Student: The starting design is an antibody Fv against a Bacillaceae protein known as group-specific protein, possibly just one domain of it. How does it sit?

Target: MRFDEQPVTVDENVNVFAAIPEDGTVIGTATQEELQMAQELECRHLAHMRLMDSNIQIQGASYKELLQEYLEFETKSAEFWKAIYKRLDVPWEWILRIDLAHGYIYVINPFDDEVID

Starting design: VH: DVQLQESGPSLVKPSQTLSLTCSVTGDSIEYGSWSWIRKFPGNRLEYMGYVNERGKSRYNPSLKSRISITRDTSKNQYYLDLNSVTTEDTATYYCANGSFDYWGQGTLVTVSA VL: DIVLTQSPATLSVTPGNSVSLSCRASQSVGKLLHWYQQKSHESPRLLIKFASTLVSGIPSRFSGSGSGTDFTLSINSVETEDFGMYFCQQSIRQPYTFGGGTKLEIK

Tutor: Structures and changes in binding here are all predictions, not measurements. Numbering runs sequentially along each chain, and residues without a heavy or light label are the target's.

The heavy chain's CDR-H2 faces acidic loops. Heavy R58 forms salt bridges with E22 and D112, heavy Y50 hydrogen-bonds to E22, and heavy N52 and K56 meet E114. Light F50 covers V26, I27 and G28, where a loop runs into a strand, and light L32 also rests on I27. Light R93 lies against A19 and hydrogen-bonds to its backbone.

Student: What does light R93->V do?

Tutor: Predicted affinity decreases. The CDR-L3 arginine reaches the A19 backbone, whereas valine is short and has no side-chain hydrogen-bond donor. That may be the cost, though this candidate has no reliable pose to confirm it.

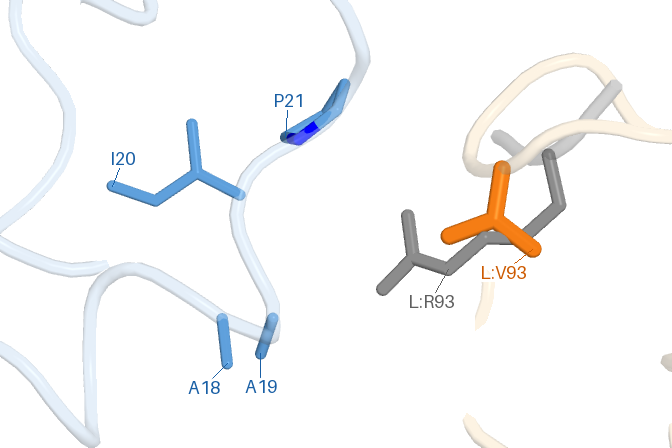
Light R93->V beside A18, A19, I20 and P21, with the old side chain gray, the new one orange and target residues blue. In every panel, a dashed line is a polar contact in that particular model; the text goes by what most predictions agree on, which may be fewer bonds.

Student: And light F50->Y with light I92->W?

Tutor: The pair is expected to hurt. Light F50 in CDR-L2 covers V26 to G28, while light I92 in CDR-L3 only grazes P21. An added hydroxyl or a bulky indole might fit poorly, but the placement is uncertain and neither replacement can be singled out.

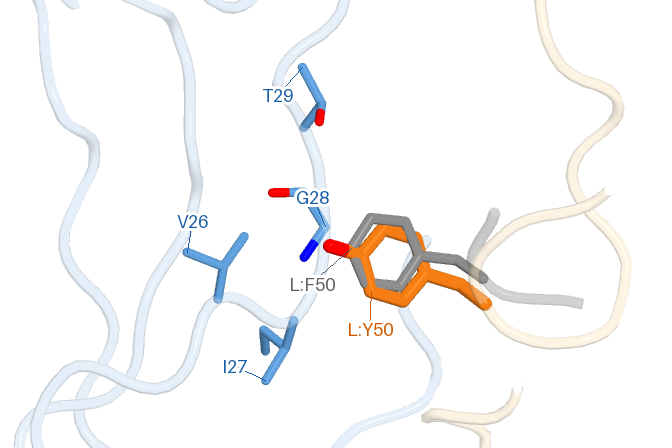
Light F50->Y near V26, I27, G28 and T29.

Student: How about heavy D101->L with light Q94->M?

Tutor: This candidate is less likely to bind, by the model. Heavy D101 in CDR-H3 has no lasting contact with the target, and light Q94 in CDR-L3 just brushes E22. Both become nonpolar, and no dependable pose emerges. Such faint contacts don't explain the result.

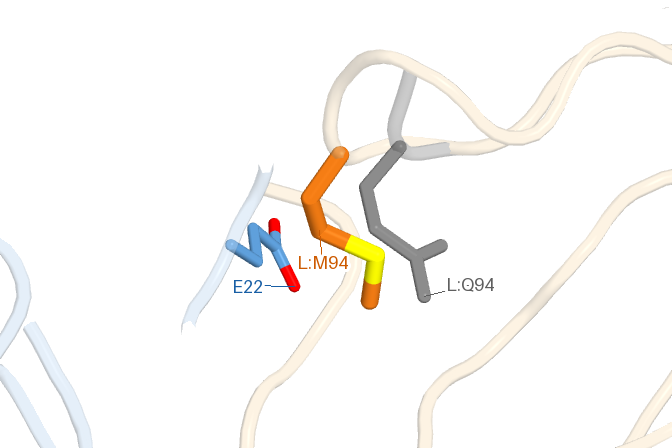
Light Q94->M near E22.

Student: What about light K49->S with light T53->E?

Tutor: The modelled interface improves, and both enter the working design. Light 49, in the framework, makes no steady contact as either residue. Light 53 in CDR-L2 goes from no steady contact to skimming G28, T29 and the helix residue R87. Losing a positive charge and gaining a negative one may suit the approach to R87, but the effects can't be separated.

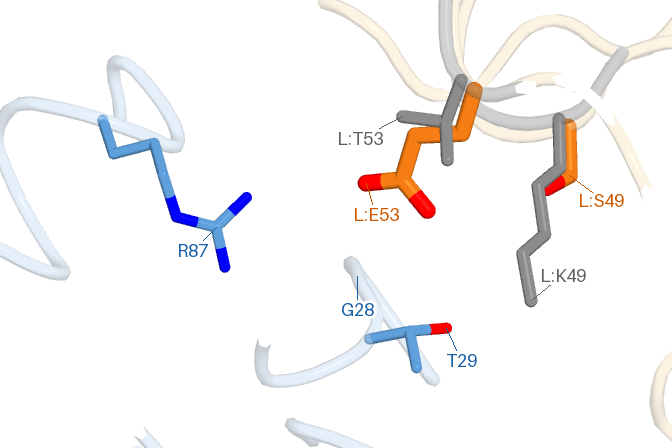
Light T53->E and light K49->S with G28, T29 and R87.

Student: What happens with heavy S99->L?

Tutor: Predicted affinity increases, so the leucine is kept. The serine in CDR-H3 hardly reaches Y104, while leucine settles against both that ring and V26. A larger nonpolar side chain probably shields this hydrophobic patch from water more fully.

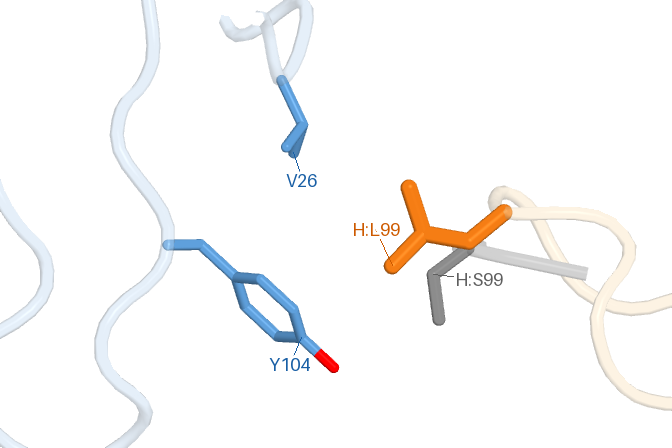
Heavy S99->L beside V26 and Y104.

Student: And light I92->Y?

Tutor: The modelled interface deteriorates. In the working design, the isoleucine rests against W94. Tyrosine instead meets P21 and hydrogen-bonds to the A19 backbone, and the pose shifts. Light R93 loses its hold on A19, and heavy Y50 its packing against E22. The ring seems to win its contacts at the expense of established ones.

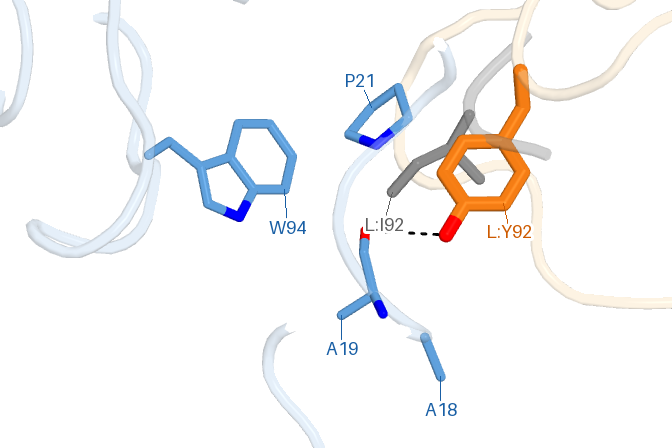
Light I92->Y among A18, A19, P21 and W94.

Student: How does heavy R54->S with light L32->E fare?

Tutor: Predicted affinity decreases sharply. Heavy R54 in CDR-H2 only just reaches E114, and light L32 in CDR-L1 lies against I27. Putting a carboxylate on a hydrophobic surface is a plausible cause, as is removing a positive charge near an acid. With two replacements and no trustworthy pose, that remains inference.

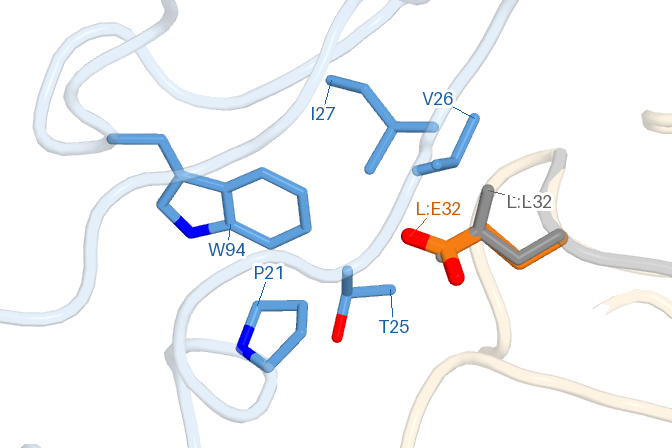
Light L32->E, laid onto the earlier design's pose, with P21, T25, V26, I27 and W94.

Student: What of heavy L99->D with light I92->T?

Tutor: By the model, this candidate is much less likely to bind. Heavy L99 covers V26 and Y104, and light I92 leans on W94. Both become smaller and more polar, and aspartate is especially costly to take out of water. Either could undo the hydrophobic packing, though the new arrangement is unresolved.

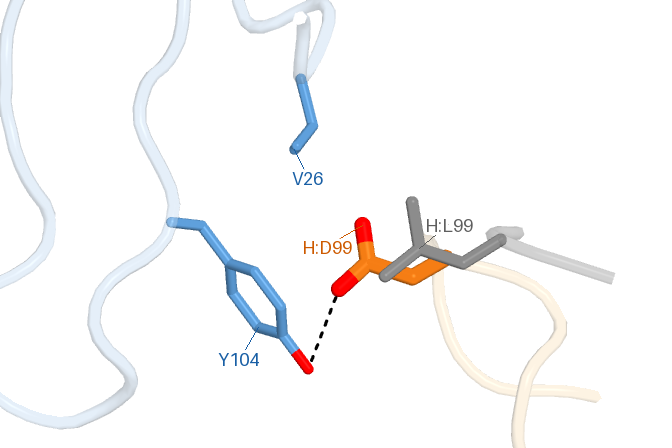
Heavy L99->D beside V26 and Y104.

Student: What does light G30->Y do?

Tutor: It is expected to help, and joins the working design. Glycine leaves this CDR-L1 position without steady contact, whereas tyrosine lies against P91 and W94, whose rings suit an aromatic partner. Light K31 also gains a hydrogen bond to the R87 backbone, and light E53 bonds to the backbone and side chain of T29. Light Q94 loses packing against E22, apparently a smaller cost.

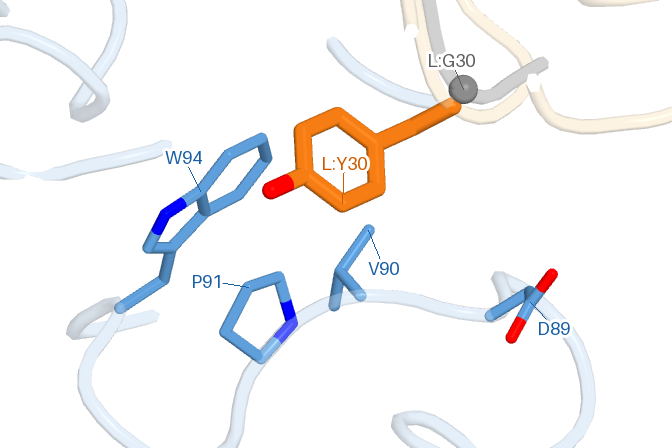
Light G30->Y near D89, V90, P91 and W94.

Student: And heavy Y50->R with heavy R54->P?

Tutor: Predicted affinity stays about level, so the working design stands. At heavy 50, tyrosine's packing and hydrogen bond with E22 give way to salt bridges with E22 and E114. Meanwhile heavy R54, which by now pairs with E114, becomes a proline without steady contact. The gains and losses may simply cancel.

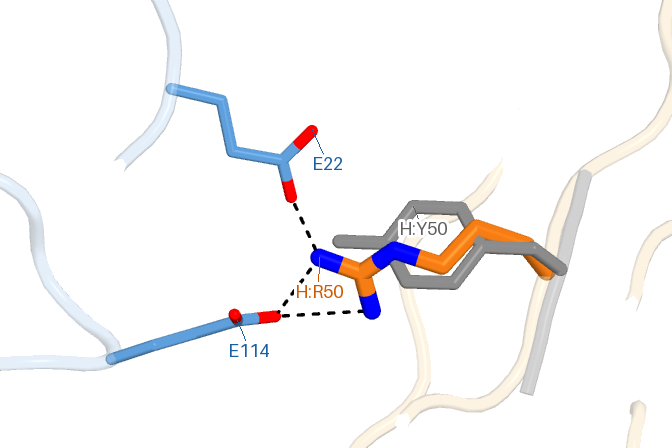
Heavy Y50->R with E22 and E114.

Student: What about light Y30->N?

Tutor: The modelled interface deteriorates. Asparagine hydrogen-bonds to the D89 backbone but gives up the packing against P91 and W94. Light Q94 regains E22, yet hydrogen bonds vanish from light K31 to the R87 backbone, light E53 to the T29 backbone and light S67 to D89. A small polar group seems a poor substitute for the ring's broad surface.

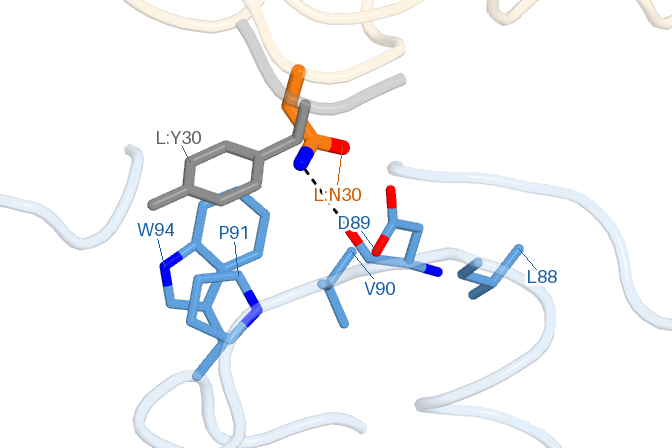
Light Y30->N beside L88, D89, V90, P91 and W94.

Student: How do light L32->V and light R93->Y fare together?

Tutor: The candidate is more likely to bind, by the model, and becomes the working design. Valine keeps leucine's contact with I27. Light R93, at this stage bonded to the A18 backbone, gives way to a tyrosine that bonds to the A19 backbone and lies against A19 and P21. Light Y30 also extends its contact to V90. Tyrosine offers both reach and a flat packing face, though the valine may share the credit.

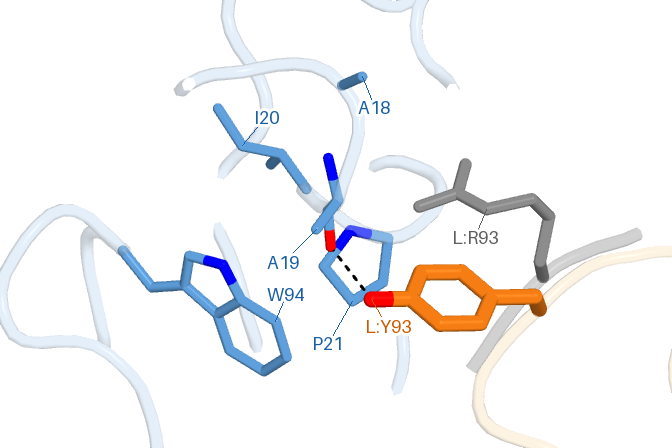
Light R93->Y among A18, A19, I20, P21 and W94.

Student: And light Y30->E?

Tutor: That is expected to hurt. Glutamate keeps V90 but loses P91 and W94, and brings its negative charge close to D89. Lost packing and repulsion probably outweigh a new salt bridge from heavy R58 to E114. As with asparagine, the ring appears to be missed.

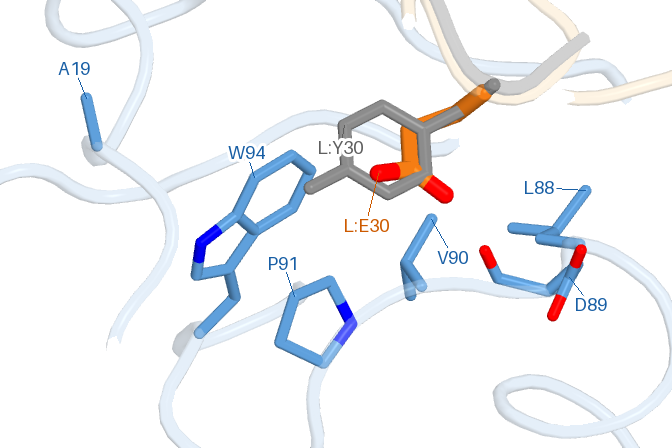
Light Y30->E with A19, L88, D89, V90, P91 and W94.

Student: What happens with heavy R58->K and light I92->M?

Tutor: The modelled interface is essentially as good as before, and neither is adopted. Lysine preserves the salt bridges to E22 and D112, though not arginine's packing against E22. Methionine keeps isoleucine's contacts with P21 and W94 and adds I27. Light Q94 gains a hydrogen bond to E22, while light K31 loses its bond to the R87 backbone. Conserving charge and nonpolar character may be why the pair is tolerated.

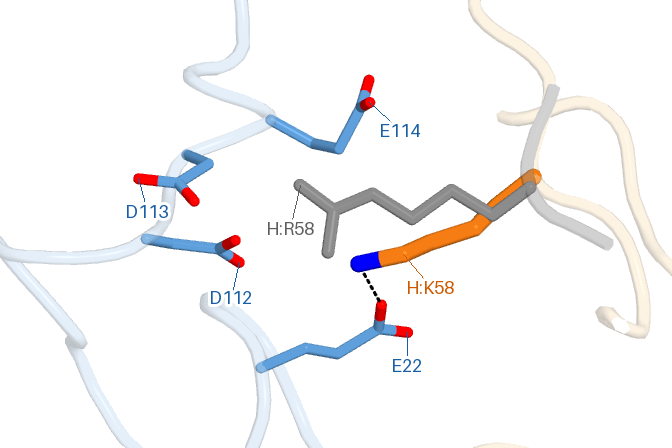
Heavy R58->K near E22, D112, D113 and E114.

Student: And light Y93->L with light Q94->K?

Tutor: Predicted affinity decreases. Leucine keeps neither tyrosine's backbone hydrogen bond nor its packing against A19 and P21. Lysine turns a glancing contact with E22 into a salt bridge, but heavy Y50 loses its packing there. The loss at light 93 would fit the earlier valine result, although the lysine could also contribute.

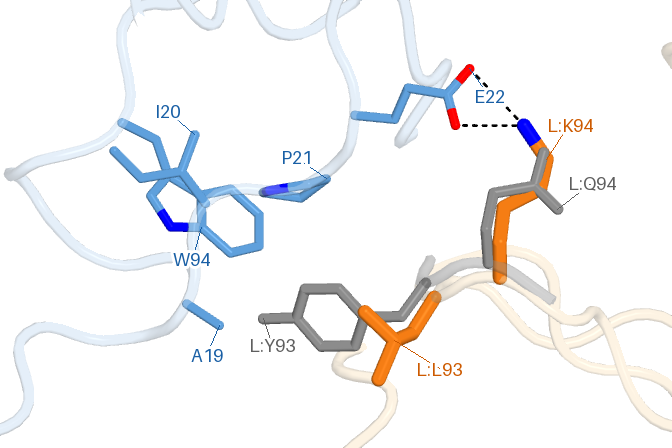
Light Y93->L and light Q94->K with A19, I20, P21, E22 and W94.

Student: Which design comes out best overall?

Tutor: The one carrying heavy S99->L and light G30->Y, L32->V, K49->S, T53->E and R93->Y. Its predicted affinity is far higher than the starting design's, and its interface is modelled with confidence.

Final design: VH: DVQLQESGPSLVKPSQTLSLTCSVTGDSIEYGSWSWIRKFPGNRLEYMGYVNERGKSRYNPSLKSRISITRDTSKNQYYLDLNSVTTEDTATYYCANGLFDYWGQGTLVTVSA VL: DIVLTQSPATLSVTPGNSVSLSCRASQSVYKVLHWYQQKSHESPRLLISFASELVSGIPSRFSGSGSGTDFTLSINSVETEDFGMYFCQQSIYQPYTFGGGTKLEIK

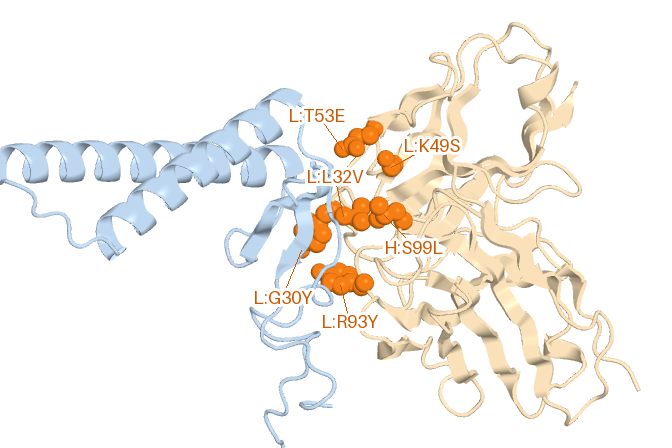
The whole final complex, with the target pale blue, the binder pale orange and side chains that differ from the start as orange spheres.

Student: So what does this target want from a binder?

Tutor: The predictions favor hydrophobic coverage with polar contacts around it. The clearest cases, each a single replacement, are leucine at heavy 99 against V26 and Y104, and tyrosine at light 30 against V90, P91 and W94. The best design also has light F50 over V26 to G28, a small aliphatic residue at light 32 on I27, and an aliphatic one at light 92 against P21 and W94. Light 93 seems to need a long side chain that can both pack and hydrogen-bond at A19, as tyrosine does.

On the polar side, a positive charge at heavy 58 meets E22 and D112, with heavy Y50 bonding to E22 and heavy K56 beside E114. Light E53 and K31 supply hydrogen bonds to T29 and the R87 backbone.

The predictions argue against asparagine or glutamate at light 30, aromatic bulk at light 92 and short aliphatic residues at light 93. Acids at light 32 or heavy 99 also look unfavorable, though that evidence comes only from paired replacements. Nor do they favor a new salt bridge or hydrogen bond that costs existing packing.